# Designing a minibinder for a RelE/ParE family toxin

A tyrosine stands on a strand near the start of our target, offering both an aromatic ring and a backbone available for hydrogen bonding. The protein is a type II toxin-antitoxin system RelE/ParE family toxin from Pseudonocardiaceae, possibly a single domain of it. All structures here are computed, and every effect on binding comes from a calculated assessment of the interface, not an experiment.

Target sequence: MRQPIWRYYEAPGGGQTAAREIAKELGGDVRLVAKLAGLQDRITSGETLPRDCTPLGDGLVEARLSVQRNEWRLFYAVREDGLVLLALCFAAKKSQTIPRMIKQARKRLAEWDRRV

Starting binder, 75 residues: QRRRRAEEFLRRLARIFQRLFTLALLLVFMIIYKRADKKDGEGSDEIKERVEKIFQELRDAFNDKFQKFREKPRQ

Computed backbone of the complex, before any changes:
């Protein structure tokens, strides 16, 4: 039984990548880095806390992260029969609305699924 | 009893190692994209792909050896 591996969305031709968005949002904040790594590890191990995740259907999941008064969302998808956790977008709640983040995540996931 | 404690210890080590892989990858992303608002980002995306692939291969190798060590023959 193999643990899933995280992958980070990258648009064809580059330029729109989840890794770039994550790096920007982390901004050298060590606490935020540690919290995100912890969240991803709990997801990988299937040991999420009650407020960590909300399934959105079709394998899409909203994961929550907060440091003090600031909140972020990580949208990811479960793919490859559970072996891949695809990070689709990561943004501060104050910077983007949740519906907008979901729309972006769904668009990226649809593009990913077309790659075969 | 002693075998079960050893198995739990190995599981905790594997968890720590997985956490360290994730942490290291996030830190590398921050280095790669330090100048995310600059125009030379296309080279950064190529480096990100290479780094991600290397980390995935290392994690796959570690998990494969660790899982084979932990799994018992059934048949």
């Amino acid at each position: 039984m193999r643990q899933p591996i995280w992958r980070y969305y990258e648009a064809p031709g580059g330029g729109q990548t989840a890794a770039r968005e994550i790096a920007k949002e982390l901004g050298g904040d060590v606490r935020l880095v540690a919290k995100l790594a912890g969240l991803q590890d709990r997801i990988t191990s299937g040991e999420t806390l009650p407020r960590d995740c909300t399934p959105l259907g079709d394998g899409l999941v909203e994961a929550r992260l907060s440091v003090q008064r600031n909140e972020w969302r990580l949208f990811y998808a479960v793919r490859e029969d559970g072996l891949v956790l695809l990070a689709l977008c990561f943004a501060a709640k104050k910077s983007q609305t949740i519906p907008r983040m979901i729309k972006q995540a769904r668009k990226r996931l649809a593009e990913w699924d077309r790659r075969v | 009893q002693r075998r079960r404690r050893a198995e739990e210890f190995l599981r905790r080590l594997a968890r720590i190692f997985q956490r360290l892989f994730t942490l290291a990858l996030l830190l590398v992303f921050m280095i790669i994209y330090k100048r995310a608002d600059k125009k030379d980002g296309e080279g950064s995306d190529e480096i990100k792909e290479r780094v991600e692939k290397i980390f995935q291969e290392l994690r796959d190798a570690f998990n494969d050896k660790f899982q084979k060590f932990r799994e018992k023959p059934r048949q």

That tyrosine is Y8. The binder's first helix lies against it and across the target's helical surface, from A19 to S45, while the second helix runs past target R20, E10 and I5. Each candidate is made from the current lead and compared with it, and replacements always refer to the binder.

## 1. Positions 36 and 56

What happens with A36I in the binder's loop and Q56N in its second helix? The candidate is a poorer predicted binder, so the starting design stays.

A36 only grazes target R20, and Q56 rests against target I5. Isoleucine adds bulk and asparagine shortens the reach, but the variant cannot be placed reliably on the target, so neither can be singled out.

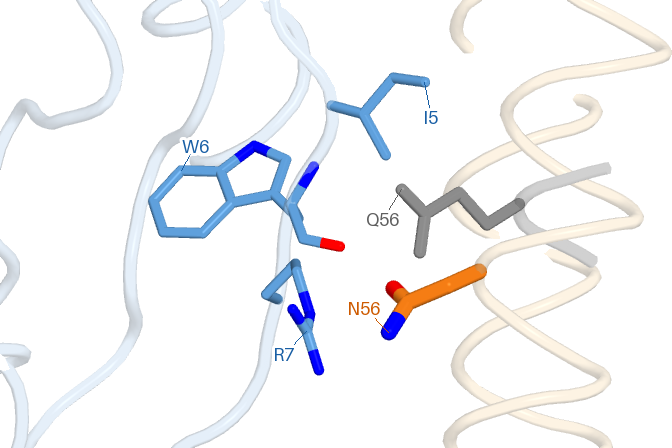
Q56N near target I5, W6 and R7, laid onto the earlier design's pose, with the old side chain gray, the new one orange and target residues blue. Here and below, any dashes link polar atoms that lie close in one sampled model; the text follows the consensus of the predictions, so the two can differ.

## 2. Positions 15, 25 and 30

Suppose we shrink three first-helix side chains with R15A, L25V and M30T? Predicted binding is weaker, and we keep the lead.

R15 forms salt bridges with target D41 and E47 and a hydrogen bond to S45. L25 touches target Y8, and M30 lies among target A23, L26, G28 and V33. No dependable pose emerges; lost charge and lost nonpolar surface are both plausible causes.

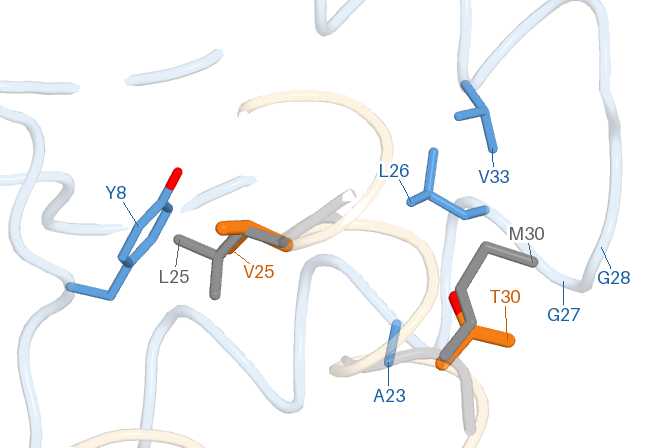
M30T and L25V with target Y8, A23, L26 and V33.

## 3. Positions 30 and 45

How do M30L and D45H fare together? They come out behind in the prediction and are dropped.

Leucine keeps position 30 hydrophobic but branches where methionine is slender. In the second helix, D45 pairs with target R20 and hydrogen-bonds to the backbone of G15, though it also lies near the like-charged E10. Histidine removes the negative charge. With the new pose uncertain, either replacement could be responsible.

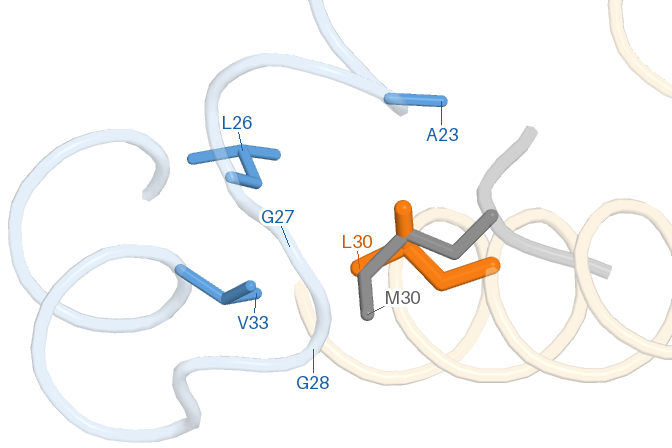
M30L beside target A23, L26, G28 and V33.

## 4. Positions 49 and 59

What about E49R and R59Q, both in the second helix? This candidate outperforms the start in silico and becomes the current lead.

E49 holds a negative charge against target E10, and R49 turns that likely repulsion into a salt bridge. R59 merely brushes target P4 and W6, whereas Q59 settles against I5. The charge reversal is an appealing explanation, although the pair is only tested together.

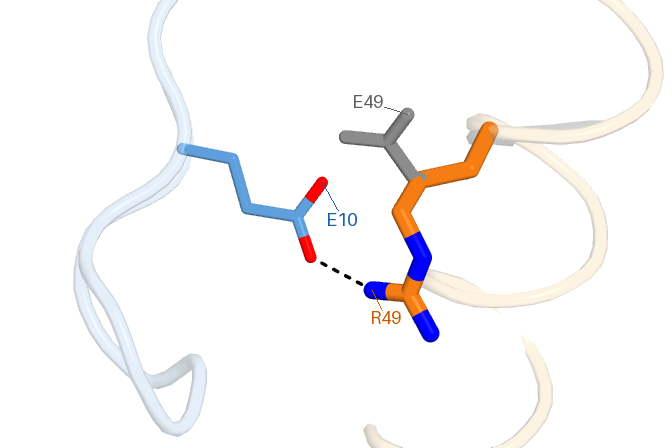
E49R next to target E10.

## 5. Positions 15 and 52

Where do R15W and E52S take us? Predicted binding is far weaker, so neither is kept.

In the current lead, R15 pairs with target E47, and second-helix E52 hydrogen-bonds to the backbone of target Y8. Tryptophan cannot form a salt bridge, and serine may be too short to reach the strand. These remain inferences, since the variant has no trustworthy pose.

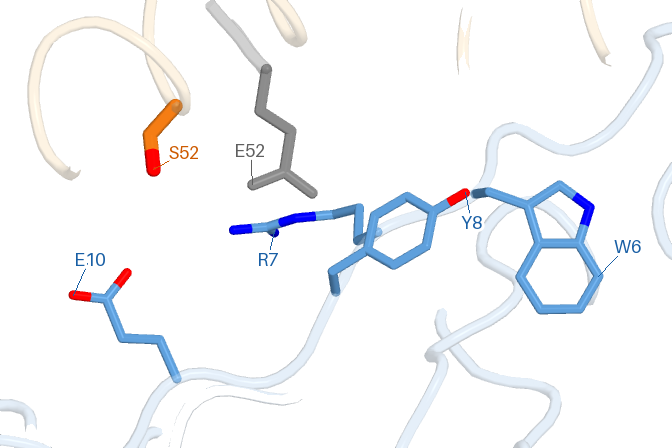
E52S near target W6, R7, Y8 and E10, laid onto the earlier design's pose.

## 6. Positions 29 and 52

And if we make F29W and E52D? The candidate underperforms in silico and is set aside.

First-helix F29 sits against target Y8 and A19, where a larger ring may not fit. Aspartate preserves the charge of E52 but has less reach toward the Y8 backbone. The binding arrangement is left uncertain, and we cannot separate the two effects.

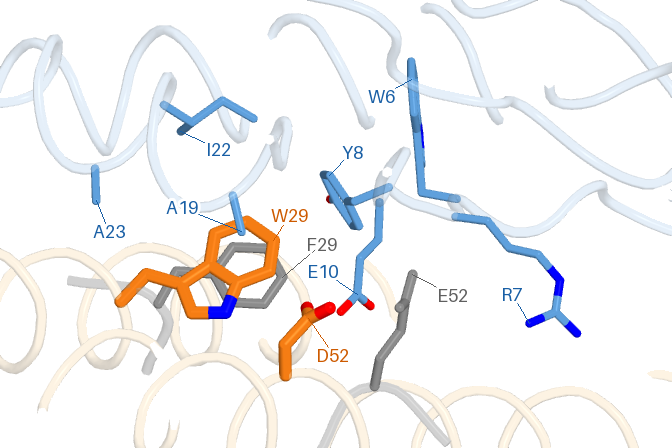
F29W and E52D with target R7, Y8, E10 and A19.

## 7. Positions 26 and 29

What if the first helix receives L26F and F29M? The result is a much poorer predicted binder, and the lead stands.

Binder L26 nestles against target V33, L36 and A37, while F29 meets Y8 and A19. The replacements add a ring at one position and remove one at the other, and no reliable pose results. Both are hydrophobic, which suggests that shape matters on this surface too.

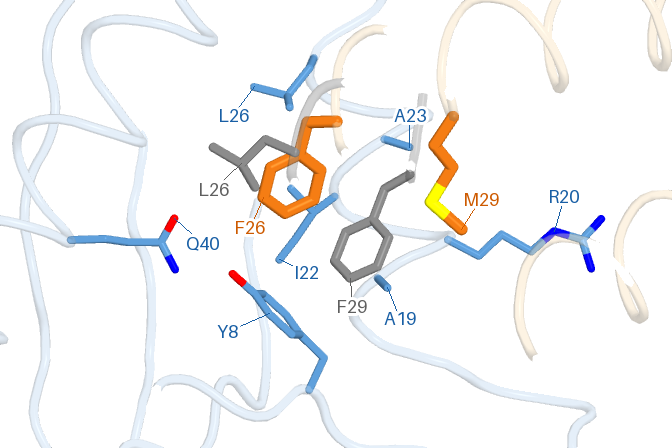
L26F and F29M with target Y8, A19, A23 and L26.

## 8. Position 41

What does G41E do alone, early in the second helix? Predicted binding is stronger, and this becomes the current lead.

Glycine has no side chain and scarcely reaches target R20. Glutamate lies along that arginine and forms a salt bridge with it, which probably explains the gain; it also suits a helix better than glycine does. The improvement comes even though binder R19 loses contact with target A37.

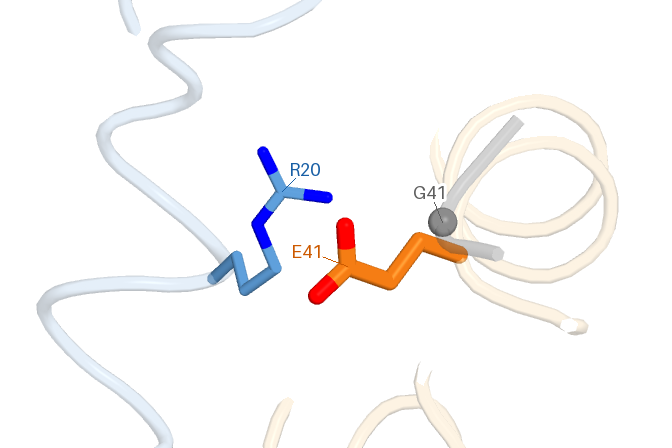
G41E beside target R20.

## 9. Position 18

How does Q18L in the first helix turn out? It comes out far behind in the prediction and is discarded.

Q18 rests against target T44, and the leucine variant cannot be positioned with any certainty. A polar side chain may suit this neighborhood better, but so modest a contact does not explain the size of the loss.

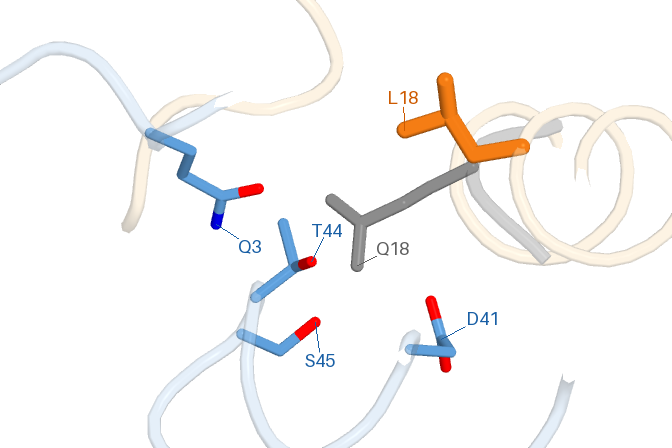
Q18L near target Q3, D41, T44 and S45.

## 10. Positions 18 and 56

Does the picture change when Q18L is paired with Q56I? Predicted binding is again far weaker than the current lead's, and both are dropped.

Q18 touches target T44, and Q56 now lies against target R7. The variant has no dependable pose. Because Q18L alone gives a large loss, we learn little about isoleucine at 56.

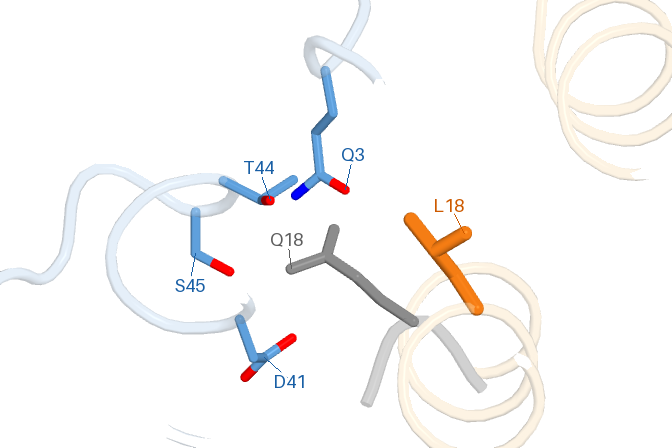
Q18L, from the paired candidate, with target Q3, D41, T44 and S45.

## 11. Positions 11 and 48

What follows from R11K in the first helix and K48M in the second? The candidate is a better predicted binder and takes over as the current lead.

Position 11 makes no lasting target contact with either residue. K48 pairs with target E10, hydrogen-bonds to the Y8 backbone and touches A19. M48 gives up those polar bonds and lies against A19 and R20. Binder Y33 shifts from target A19 to K24, E52 gains contact with Y8, and M30 leaves A23. Methionine may suit this spot because it carries no charge to bury, though it is never tested alone.

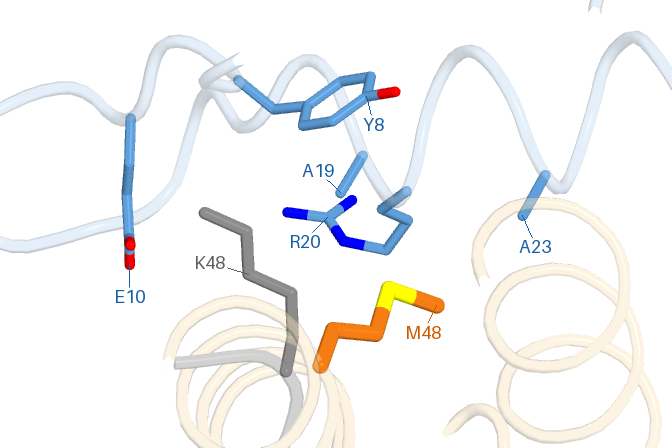
K48M among target Y8, E10, A19 and R20.

## 12. Position 27

What would L27F do in the first helix? Predicted binding is essentially unchanged, so leucine stays.

L27 touches target V33, and phenylalanine reaches V30 as well. The ring appears to have room here, but the added contact brings no clear benefit.

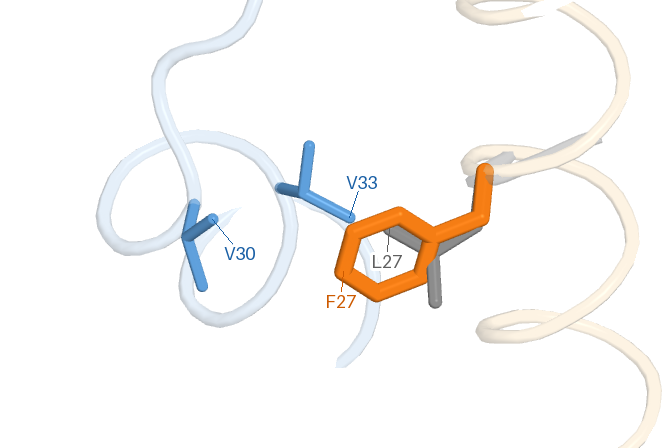
L27F beside target V30 and V33.

## 13. Positions 19, 55 and 60

How does the combination R19I, F55Y and D60E behave? It underperforms badly in silico and is not kept.

First-helix R19 forms a salt bridge with target D41. In the second helix, F55 has no persistent target contact and D60 pairs with target R2. Isoleucine removes a charge, tyrosine adds a hydroxyl and glutamate lengthens an acid. Without a reliable pose, we cannot say which matters.

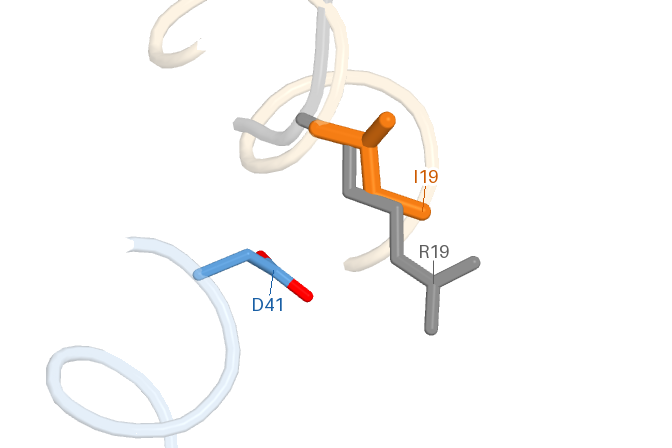
R19I near target D41, laid onto the earlier design's pose.

## 14. Position 45

What does D45H do on its own? Predicted binding is weaker, and aspartate stays.

D45 now hydrogen-bonds to target T17 and forms a salt bridge with R20. Histidine touches Q16 and R20 but makes neither bond. Binder S44 gains a hydrogen bond to R20, and R49 and Q56 gain contact with target E10 and R7, yet this does not compensate. The likely lesson, consistent with candidate 3, is that R20 favors an acid here.

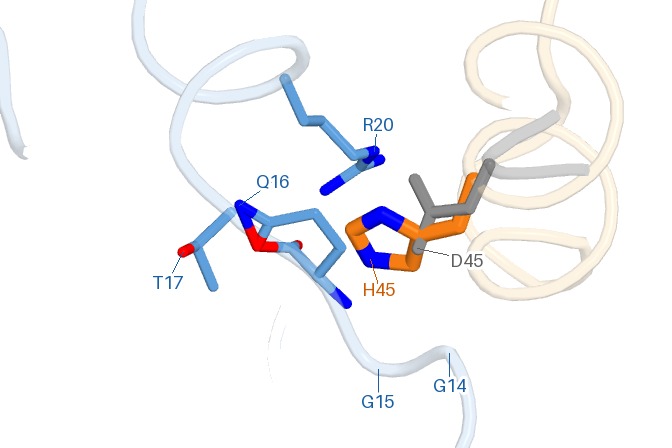
D45H with target G15, Q16, T17 and R20.

## 15. Positions 19, 55 and 56

Suppose R19I and F55Y come with Q56I? The candidate is about level in the prediction, and the lead is unchanged.

I19 still touches target D41, without the salt bridge. Y55 skims target I5 and W6, and I56 extends the glutamine's contact with I5 to include R7. So R19I and F55Y can be tolerated, and the loss in candidate 13 seems to depend on what accompanies them.

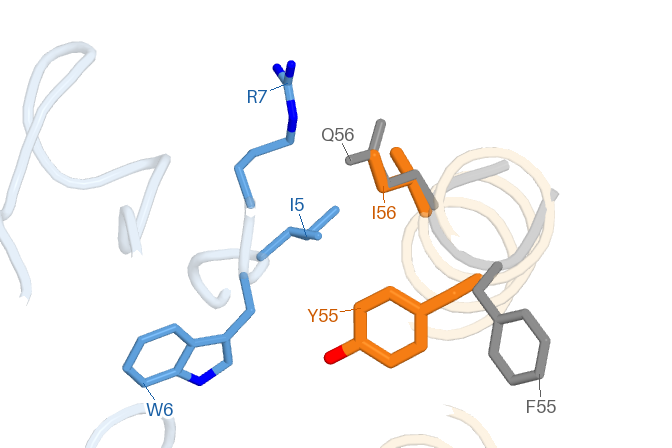
Q56I and F55Y along target I5, W6 and R7.

## 16. Positions 14, 19 and 56

And what if R19I and Q56I come with A14R in the first helix? This candidate comes out ahead in the prediction and becomes the current lead.

A14 has no steady partner, but arginine reaches target Q3. I19 again touches target D41, I56 moves from target I5 to R7, and binder R15 gains contact with D41. The comparison with candidate 15 suggests a benefit from R14, though keeping F55 could also contribute.

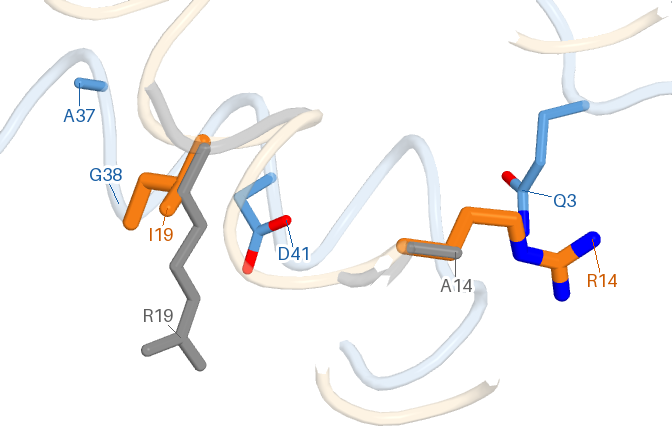
R19I and A14R with target Q3, A37, G38 and D41.

## 17. Positions 30 and 60

How about M30I with D60E? Predicted binding hardly moves, and neither is carried forward.

M30 touches target L26, G28 and V33, whereas isoleucine touches A23 and L26. E60 trades the salt bridge with target R2 for contact with I5. Gains and losses may cancel, and D60E alone looks a doubtful explanation for candidate 13.

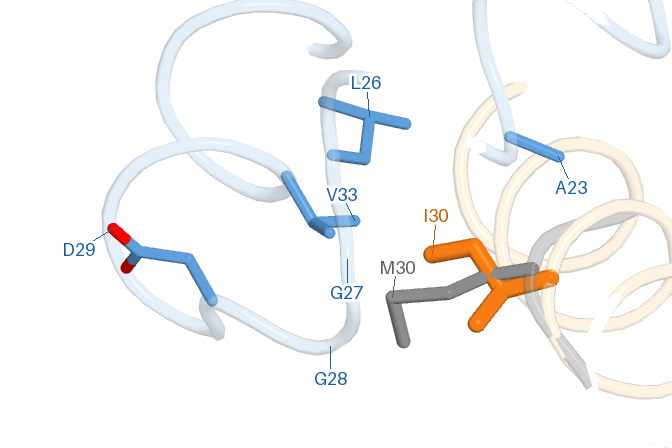
M30I beside target A23, L26, G28 and V33.

## 18. Positions 23 and 67

What comes of L23A in the first helix and Q67D in the second? The candidate performs about the same in silico, so we keep the lead.

Binder L23 lies against target V33 and A37, which alanine only just reaches. Q67 has no regular partner, and aspartate makes glancing contact with target R2. Either the leucine contributes little, or the new acid offsets its loss.

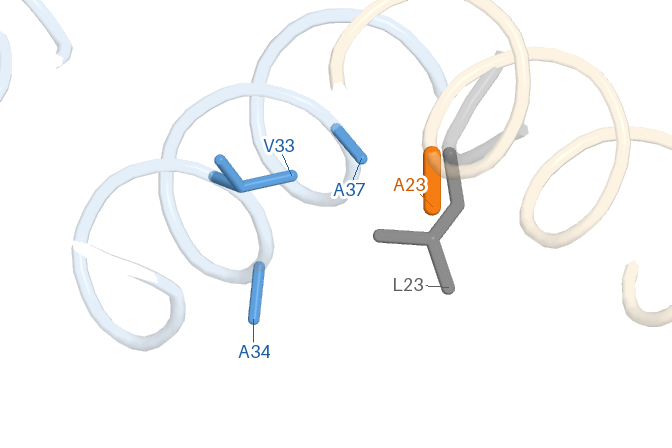
L23A near target V33, A34 and A37.

## 19. Positions 34 and 69

What is the effect of K34N in the first helix and F69Q in the second? The candidate is a poorer predicted binder and is set aside.

K34 brushes target G28, while asparagine hydrogen-bonds to the backbone of target A23. Position 69 has no stable target contact before or after. These contacts do not explain the loss.

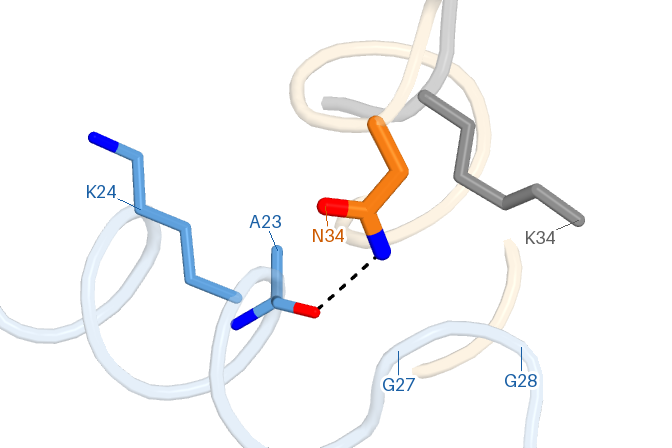
K34N with target A23, K24, G27 and G28.

## The resulting design

Candidate 16 is the best overall and a far better predicted binder than the start, with a confidently modelled interface. It carries R11K, A14R, R19I, G41E, K48M, E49R, Q56I and R59Q.

Final sequence: QRRRRAEEFLKRLRRIFQILFTLALLLVFMIIYKRADKKDEEGSDEIMRRVEKIFIELQDAFNDKFQKFREKPRQ

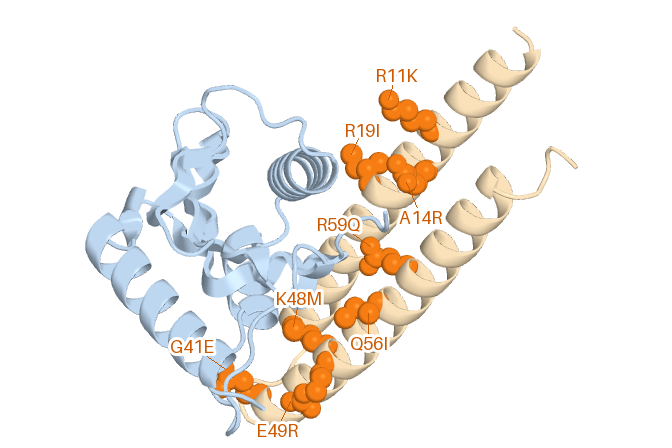
The whole final complex, with the target pale blue, the binder pale orange and side chains that differ from the start as orange spheres.

## What this target wants

The predictions favor a largely hydrophobic first-helix face. Binder T22, L23, L26, L27 and M30 cover the target surface around V33 and A37, L25 and F29 meet target Y8, and Y33 lies against target R20, A23 and K24. Positions 23, 27 and 30 tolerate some variation, whereas candidates reshaping 25, 26 or 29 fall behind, always with other replacements present.

Around that face, they favor complementary charges. The clearest evidence is for acids at binder 41 and 45, facing target R20. Binder R49 pairs with target E10, R15 with target D41 and E47, and D60 and D64 with target R2. Along the target's strand, they favor E52 reaching the Y8 backbone, with I56 against R7 and Q59 against I5. Nonpolar M48 beside target A19 and a long R14 reaching target Q3 also belong to improved combinations.

The predictions argue against leucine at 18 and histidine at 45 and, less directly, against an acid at 49, replacing R15 or shortening E52.